The target was a helix-turn-helix transcriptional regulator from Comamonadaceae.

Target sequence: MKDVSEQQLAKAVGAAISKARVQCGLTQDQAAEALEIGPEAISRMERGVVVPSLARLVEFAELFKCPVETFFNKATGLTDDNANAIAQHLNKLSRADRQFVLELVEKTCEHLARK

Starting minibinder: SNEAARLIIEEIREIRESDEMEDTKKLRILALLKDVLFSLLRSPNIDPEERREIERLLVRAYEIAREVARRMQ

Computed backbone of the complex, before any changes:
């Protein structure tokens, strides 16, 4: 199934939203009221039916008092064993070597954005 | 030597050479980049400037992934 990556992105972000909301002590109804949206909208985002906009994630981060990066903290189910090997090497990089990796990431993102 | 960069480049190449649809490949690459960025956040001695850059790239990767997902409809 070639669409699994899209579904897994939505599921991972939704799970992170749900976890952060629960840790903040809010129900879905309370979060919906605070953001002035319907509770079904929060439910769909948490279940991974809808991929939230960046603006929405910033609103969640402010409400839940967490960094917006929290919503990207969980690895997707598409990450394989190579990601673990990469992580082991990343922890040992000098600052200069980390900067090279960040430049690689940035250039790759811009390449992917061009279509 | 920067073995992490070499492994990242190799993984991207393997994804690009797979028989998956193009937008699926993009989402897989973006997921890999997200994992790399989170791993860097856990590295010792990350200074505030590096942290801001990592955070910026996470946001950028998410924006691109969302746009790719929108187009797959």

All the structures and binding outcomes described here came from computation, and none was measured.

## Mutant 1: positions 26, 33 and 40

The model suggested that Lys26Arg/Leu33Ile/Leu40Pro left affinity far lower than before. Leu40, in the binder's second helix, had rested against the target's Leu90, Arg98 and Leu102, whereas proline only grazed Arg98. Ile33 added contact with target Cys109, and Arg26 put its charge near the like-charged target Lys115. Proline, which disrupts helices as well as shortening the side chain, was the likeliest cause. The starting design remained the parent.

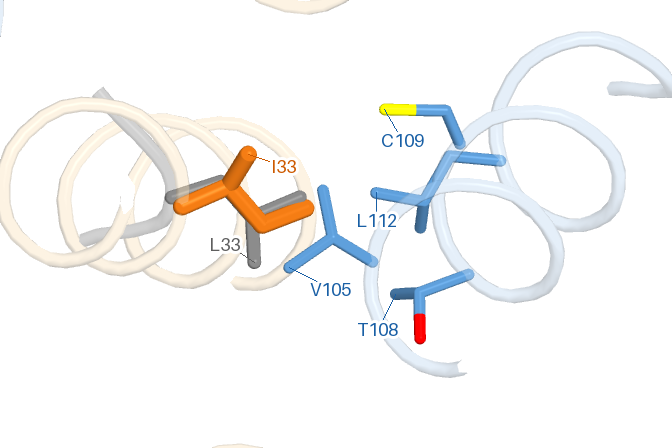
Leu33Ile beside target Val105, Thr108, Cys109 and Leu112, with the old side chain gray, the new one orange and target residues blue. Here and below, any dashes link polar atoms that lie close in one sampled model; some don't hold up in repeat predictions, and the text doesn't count them.

## Mutant 2: positions 8, 37 and 38

With Ile8Val/Leu37Pro/Phe38Ile, the parent was predicted to be much the better binder. The original side chains had supplied hydrophobic contact: Ile8 with target Ile86 and Leu104, Leu37 with target Val105, and Phe38 with target Phe72 and its neighbors. The mutant could not be placed on the target reliably, perhaps because smaller side chains came together with a proline inside helix 2.

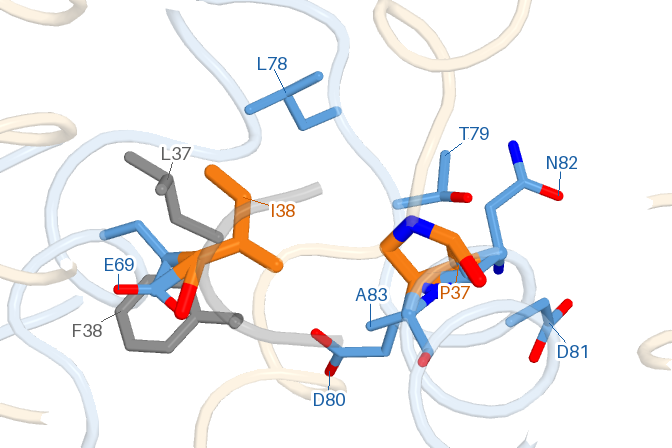
Phe38Ile and Leu37Pro, with target Glu69 and Leu78 through Ala83.

## Mutant 3: positions 26, 55 and 56

Relative to the parent, Lys26Tyr/Glu55Asp/Arg56Ala gave a roughly equivalent binder in the model. Tyr26 kept the lysine's contacts with target Leu112 and Lys115, and Asp55 still sat near the like-charged target Glu69. Ala56 gave up a salt bridge to target Glu106, which therefore seemed dispensable. The parent was retained.

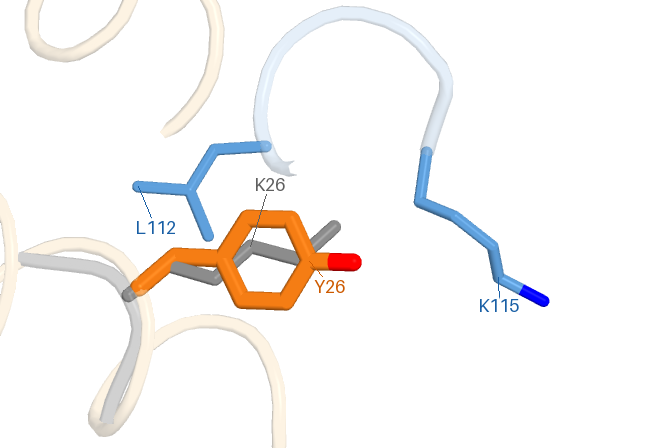
Lys26Tyr beside target Leu112 and Lys115.

## Mutant 4: positions 26, 43 and 44

Lys26Met/Ser43Tyr/Pro44Gln left predicted affinity about where it was. Met26 still touched target Leu112, though no longer Lys115. In the loop after helix 2, Tyr43 leaned on target Asn91, while position 44 stayed free of the target. The binder's Glu49 lost its salt bridge to target Arg95, possibly offsetting any gain.

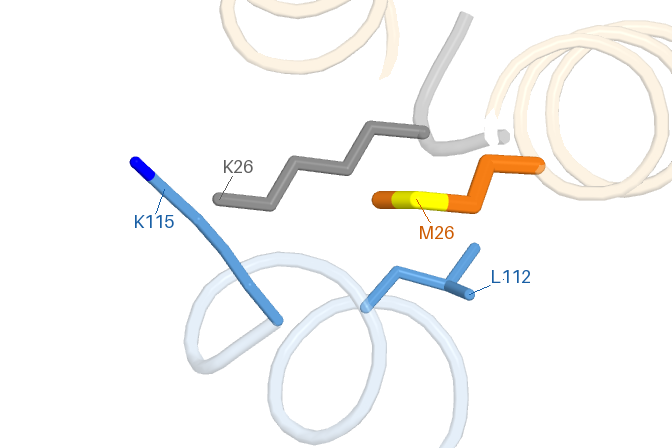
Lys26Met with target Leu112 and Lys115.

## Mutant 5: position 69

Ala69Leu was expected to match the parent in binding. Near the end of helix 3, alanine and leucine both lay against target Glu6. A charged partner offers little to a larger hydrophobic group, which may explain the indifference.

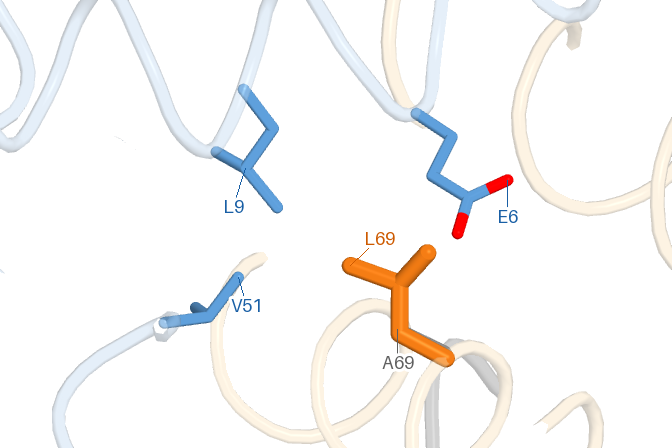
Ala69Leu near target Glu6, Leu9 and Val51.

## Mutant 6: position 50

Glu50Asp made a binder predicted to be as good as the parent. The shorter acid in helix 3 kept the salt bridges to target Arg95 and Arg98 and added a hydrogen bond to Gln99, while the binder's Asn45 lost its backbone bond to target Arg98. Charge appeared to matter more here than length.

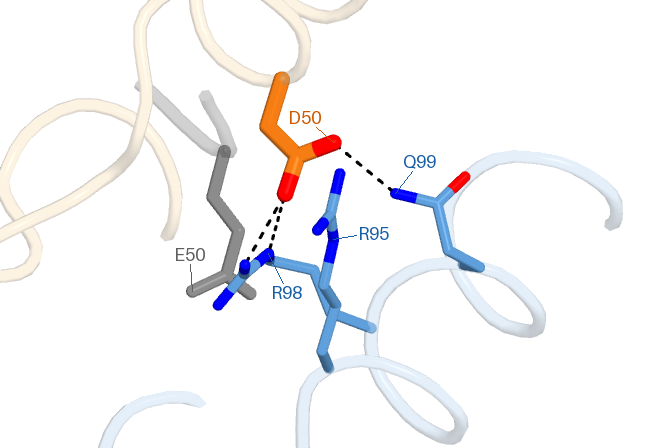
Glu50Asp with target Arg95, Arg98 and Gln99.

## Mutant 7: positions 32, 35 and 37

The model suggested that Leu32Ile/Asp35Ser/Leu37Phe lowered affinity. Ile32 picked up target Leu78, but Ser35 lost the aspartate's hydrogen bond to target Thr79 and only brushed Ala75. Phe37 still met target Val105, while the binder's Leu57 no longer did. The ring may have crowded a space suited to leucine, though the serine could equally have been responsible.

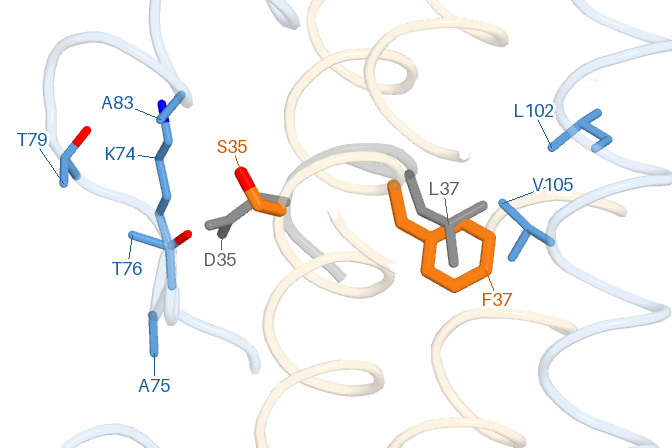
Asp35Ser and Leu37Phe, with target residues including Ala75, Thr79 and Val105.

## Mutant 8: positions 14, 58 and 62

Glu14Lys/Leu58Ile/Tyr62Trp was predicted to bind about as well as the parent. Positions 14 and 58 went from marginal contact to none that lasted. Trp62 reached the target's hydrophobic Leu9 and Val13, but gave up the tyrosine's contact with target Leu57 and its hydrogen bond to the backbone of Pro52. It looked like an even trade.

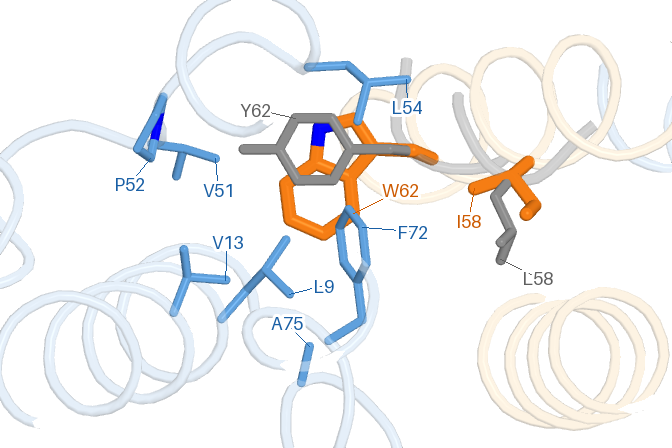
Tyr62Trp and Leu58Ile, with target residues including Leu9, Val13, Pro52 and Phe72.

## Mutant 9: position 9

Compared with the parent, Ile9His gave an equivalent binder by prediction. Ile9, in helix 1, had touched target Leu104, and the more polar histidine found no lasting partner. That contact apparently contributed little, perhaps because the binder's Ile8 covered the same leucine.

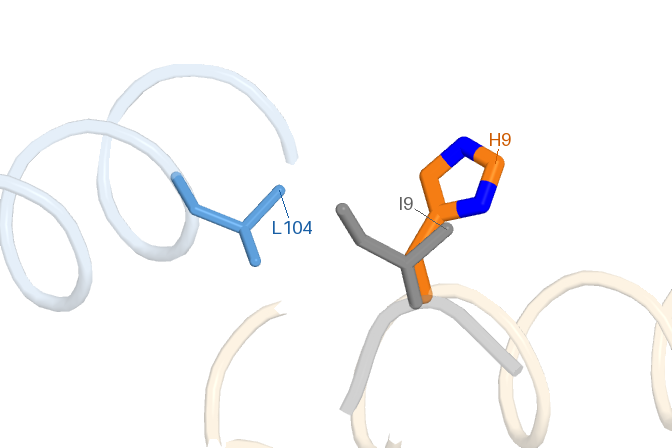
Ile9His beside target Leu104.

## Mutant 10: position 24

The model suggested that Thr24Ile raised affinity. Thr24, early in helix 2, had lain against target Lys2, whereas isoleucine only skimmed Asp3, so the contacts did not explain the gain. Isoleucine generally suits a helix better than threonine does, which may have helped. This mutant became the parent.

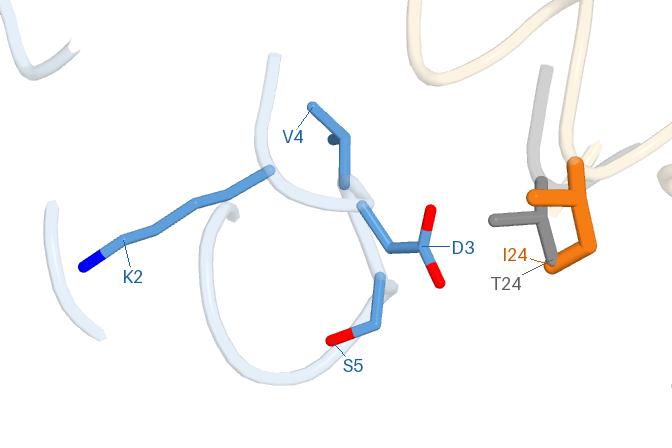
Thr24Ile near target Lys2, Asp3, Val4 and Ser5.

## Mutant 11: positions 30, 56 and 62

With Leu30Val/Arg56Asn/Tyr62Gln, the new parent was matched in predicted binding. The binder shifted on the target, and Val30 met target Glu69 where leucine had met Leu112. Asn56 lost the salt bridge to target Glu106, and Gln62 lost the tyrosine's contacts with target Pro52, Leu57 and Phe72. New contacts, such as binder Ile24 with target Phe72, may have compensated. The parent stayed in place.

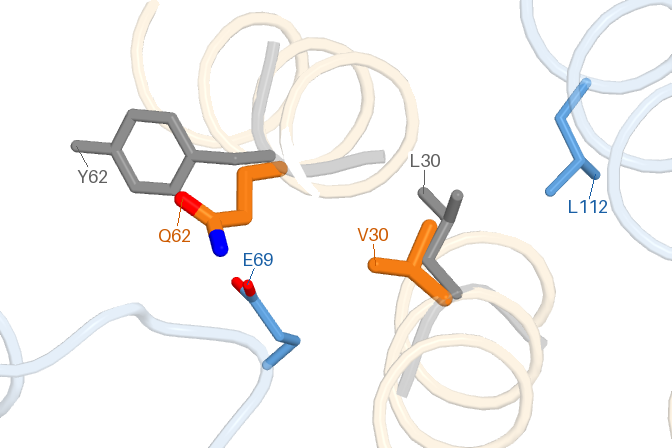
Tyr62Gln and Leu30Val with target Glu69 and Leu112, the old binder overlaid on the new pose.

## Mutant 12: positions 12, 37 and 56

Ile12Ala/Leu37Val/Arg56Gln made a much poorer binder in the model. Val37 scarcely reached target Val105, and Ala12 lost a faint contact with target Thr108. Gln56 dropped the bridge to target Glu106, but that loss had been tolerated before. Suspicion therefore fell on the shortened hydrophobic side chains, which may also have supported the binder's own fold.

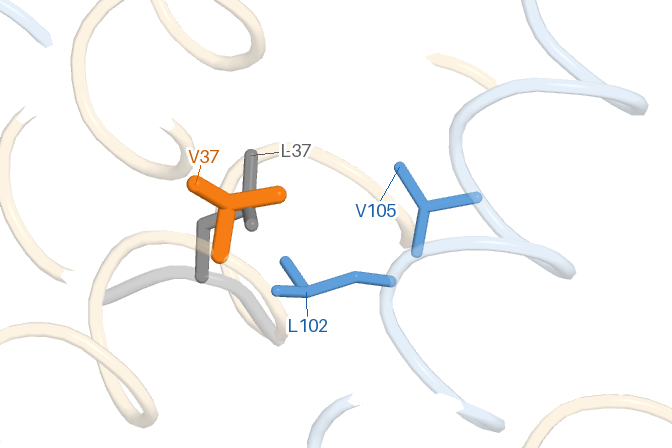
Leu37Val facing target Leu102 and Val105.

## Mutant 13: positions 2, 11 and 62

Asn2Ser/Glu11Ala/Tyr62Trp left predicted affinity lower than before. Ser2 lost a hydrogen bond to the backbone of target Asp97, and Ala11 lost one to target Asn82. Nearby, the binder's Ala4 came away from target His89 and Leu90. Trp62 preserved the tyrosine's contacts and extended them, so a loosened helix 1 seemed the more plausible explanation.

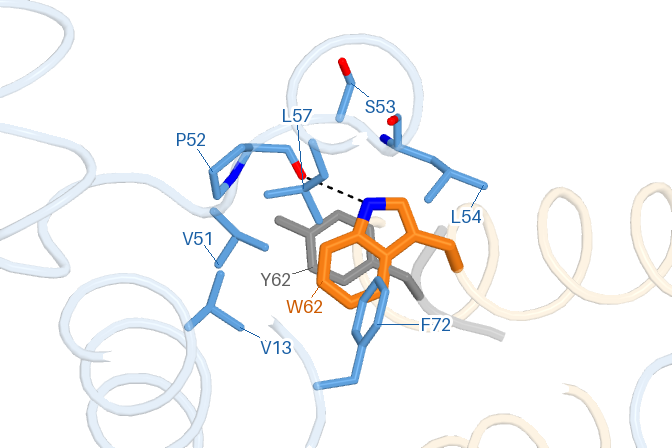
Tyr62Trp among target residues including Val51, Pro52, Leu54, Leu57 and Phe72.

## Mutant 14: positions 11, 31 and 35

Glu11Gln/Ala31Phe/Asp35Phe was predicted to outperform the parent. Ala31 had made no lasting contact, but phenylalanine there reached target Leu9, Val13, Phe72 and Ala75. One helical turn along, Phe35 exchanged the aspartate's hydrogen bond, by then to target Thr76, for contact with Glu69, Phe72, Ala83 and Ile86. Gln11 bonded to the backbone of target Thr76 in place of Asn82.

The binder's Ile24, Leu27 and Arg28 also gained contacts around target Ser5 and Leu9. Burying aromatic rings against a largely nonpolar surface was a plausible source of the gain, although no mutation was tested alone. All three were carried forward.

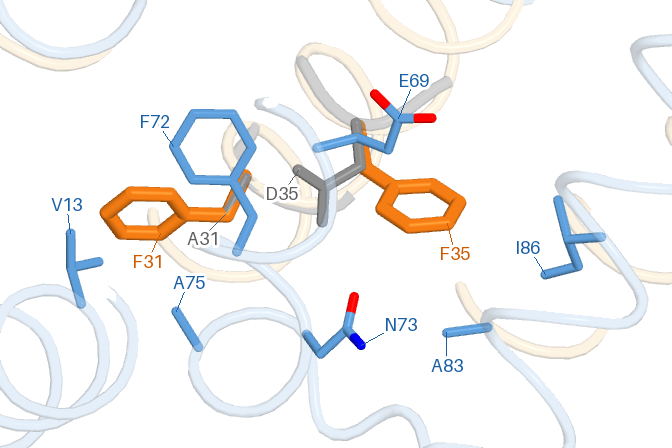
Asp35Phe and Ala31Phe with target residues including Val13, Phe72, Ala83 and Ile86, the old binder overlaid on the new pose.

## Mutant 15: positions 31, 34 and 50

Relative to this parent, Phe31Gln/Lys34Arg/Glu50Pro gave a poorer predicted binder. Gln31 no longer reached target Leu9 and Val13, while Arg34 lay against target Phe72 as lysine had. Pro50 removed the salt bridges to target Arg95 and Arg98, which aspartate had preserved. Either the lost ring or the lost charge could have accounted for the decline.

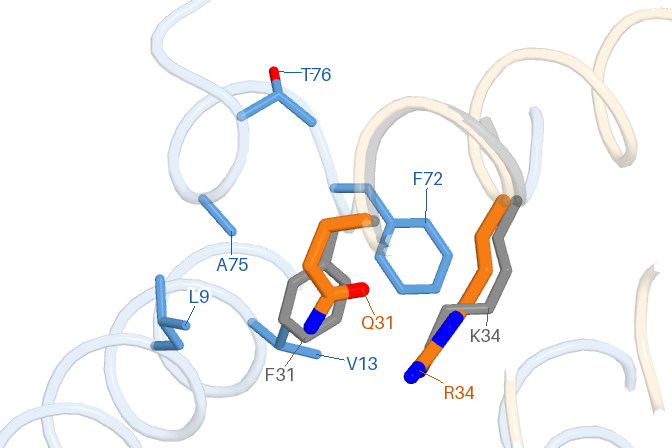
Phe31Gln and Lys34Arg with target Leu9, Val13, Phe72, Ala75 and Thr76.

## Mutant 16: positions 16, 53 and 62

The model suggested that Arg16Glu/Glu53Arg/Tyr62Glu left affinity higher than before. Glu53, in helix 3, had sat near the like-charged target Glu106. Arginine instead formed salt bridges with target Glu103 and Glu106 and a hydrogen bond to Gln99, while still touching Leu102. The binder's Arg56 lost its own bridge to that Glu106.

Glu16 was clear of the target, and Glu62 kept contact with target Leu54 but lost the bond to Pro52. Turning repulsion into attraction at position 53 was the likeliest explanation, and the triple mutant became the parent.

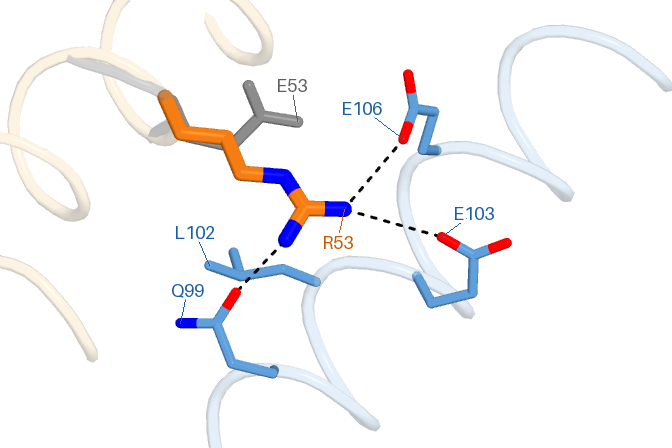
Glu53Arg with target Gln99, Leu102, Glu103 and Glu106.

## Mutant 17: positions 4, 43 and 61

With Ala4Gln/Ser43Lys/Ala61Tyr, the parent was expected to be the better binder by a wide margin. Ala4 had nestled against target His89, Leu90 and Leu93. Glutamine kept only Leu93, and the binder's Asn2 lost its hold on target Asp97. Lys43 brought positive charge close to target Arg98, and Tyr61 found no steady partner. Crowding and repulsion may both have contributed.

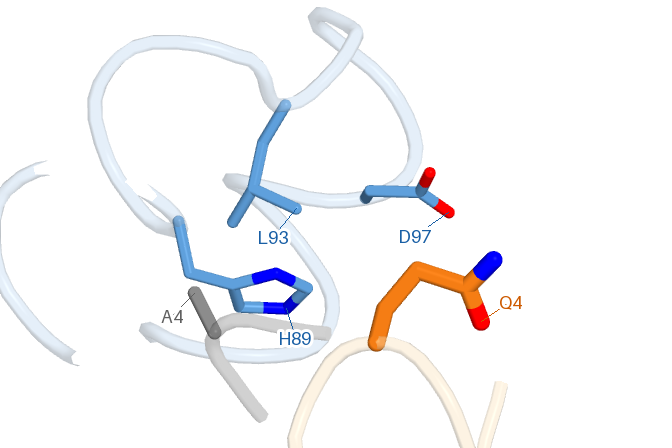
Ala4Gln with target His89, Leu93 and Asp97, the old binder overlaid on the new pose.

## Mutant 18: positions 28, 30 and 57

Arg28Glu/Leu30Met/Leu57Phe made a far poorer binder by prediction. In the parent, Arg28 had touched target Leu9 and bonded to the backbone of Ala75, Leu30 had met target Leu112, and Leu57 had lain against target Leu102 and Glu106. The mutant gave no trustworthy complex, so the cause remained uncertain. Glutamate cannot donate arginine's hydrogen bond, and phenylalanine may have been too bulky.

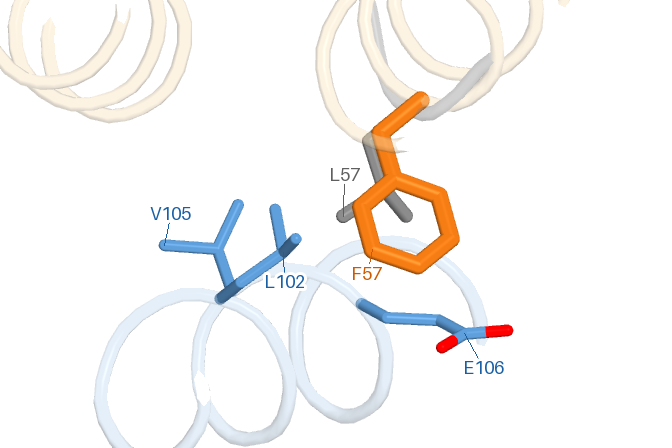
Leu57Phe with target Leu102, Val105 and Glu106.

## Mutant 19: positions 1, 4 and 7

Ser1Tyr/Ala4Leu/Leu7Pro left predicted affinity far below the parent's. Tyr1 made no lasting contact, and Leu4 lost target Leu90 and only grazed His89 and Leu93. Pro7 still touched target Ile86 but probably distorted helix 1. As with glutamine at position 4, the binder's Asn2 came away from target Asp97, suggesting that a larger side chain there displaced the end of the helix.

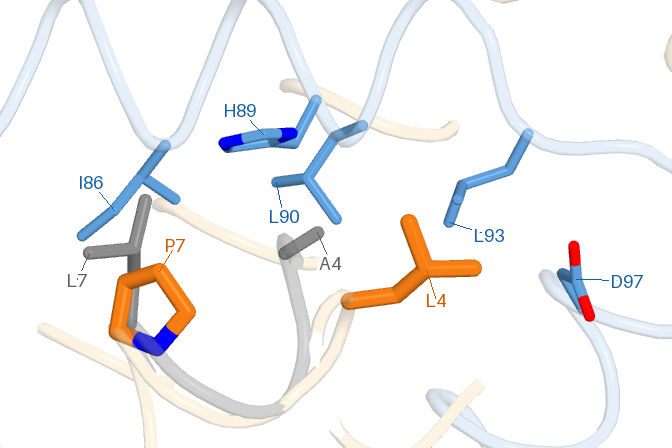
Ala4Leu and Leu7Pro with target Ile86, His89, Leu90, Leu93 and Asp97.

## The resulting design

Mutant 16 was the best design overall, carrying Glu11Gln/Arg16Glu/Thr24Ile/Ala31Phe/Asp35Phe/Glu53Arg/Tyr62Glu. It was predicted to bind far better than the starting design, with a confidently modelled interface.

Final sequence: SNEAARLIIEQIREIEESDEMEDIKKLRILFLLKFVLFSLLRSPNIDPEERRRIERLLVRAEEIAREVARRMQ

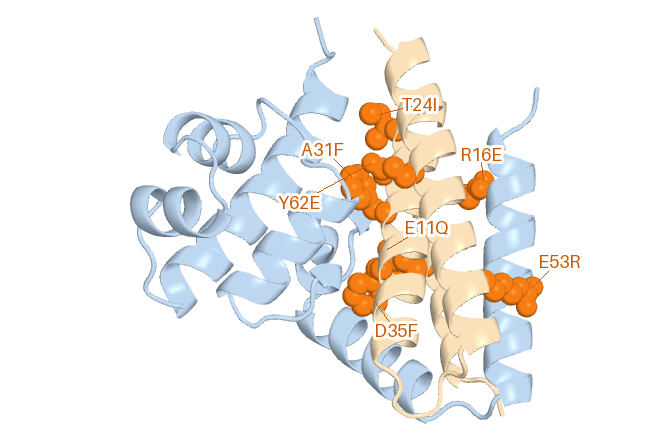
The whole final complex, with the target pale blue, the binder pale orange and the side chains that differ from the start as orange spheres.

## What the predictions favored

The predictions favored a hydrophobic face on binder helix 2. Phenylalanines at 31, 35 and 38 gathered around target Phe72, Leu37 met target Val105, and Leu40 met target Leu90 and Leu102. Every mutant that replaced Leu37 fared worse, though each carried other changes. Isoleucine was preferred to threonine at binder position 24, and it ended up against target Ser5 and Leu9.

On helix 3, the model favored complementary charges: an acid at binder position 50 for target Arg95 and Arg98, and arginine at 53 for target Glu103 and Glu106. Helix 1 appeared to need a small residue at position 4 against target His89, Leu90 and Leu93, supported by hydrogen bonds from the binder's Asn2 and Gln11. Binder positions 9, 26, 56, 62 and 69 accepted some substitutions without a predicted penalty.

The changes to avoid, judging from mutants that combined several, were prolines in the helices, shorter hydrophobic side chains at the center of the interface, bulk at binder position 4, and positive charge beside target Arg98.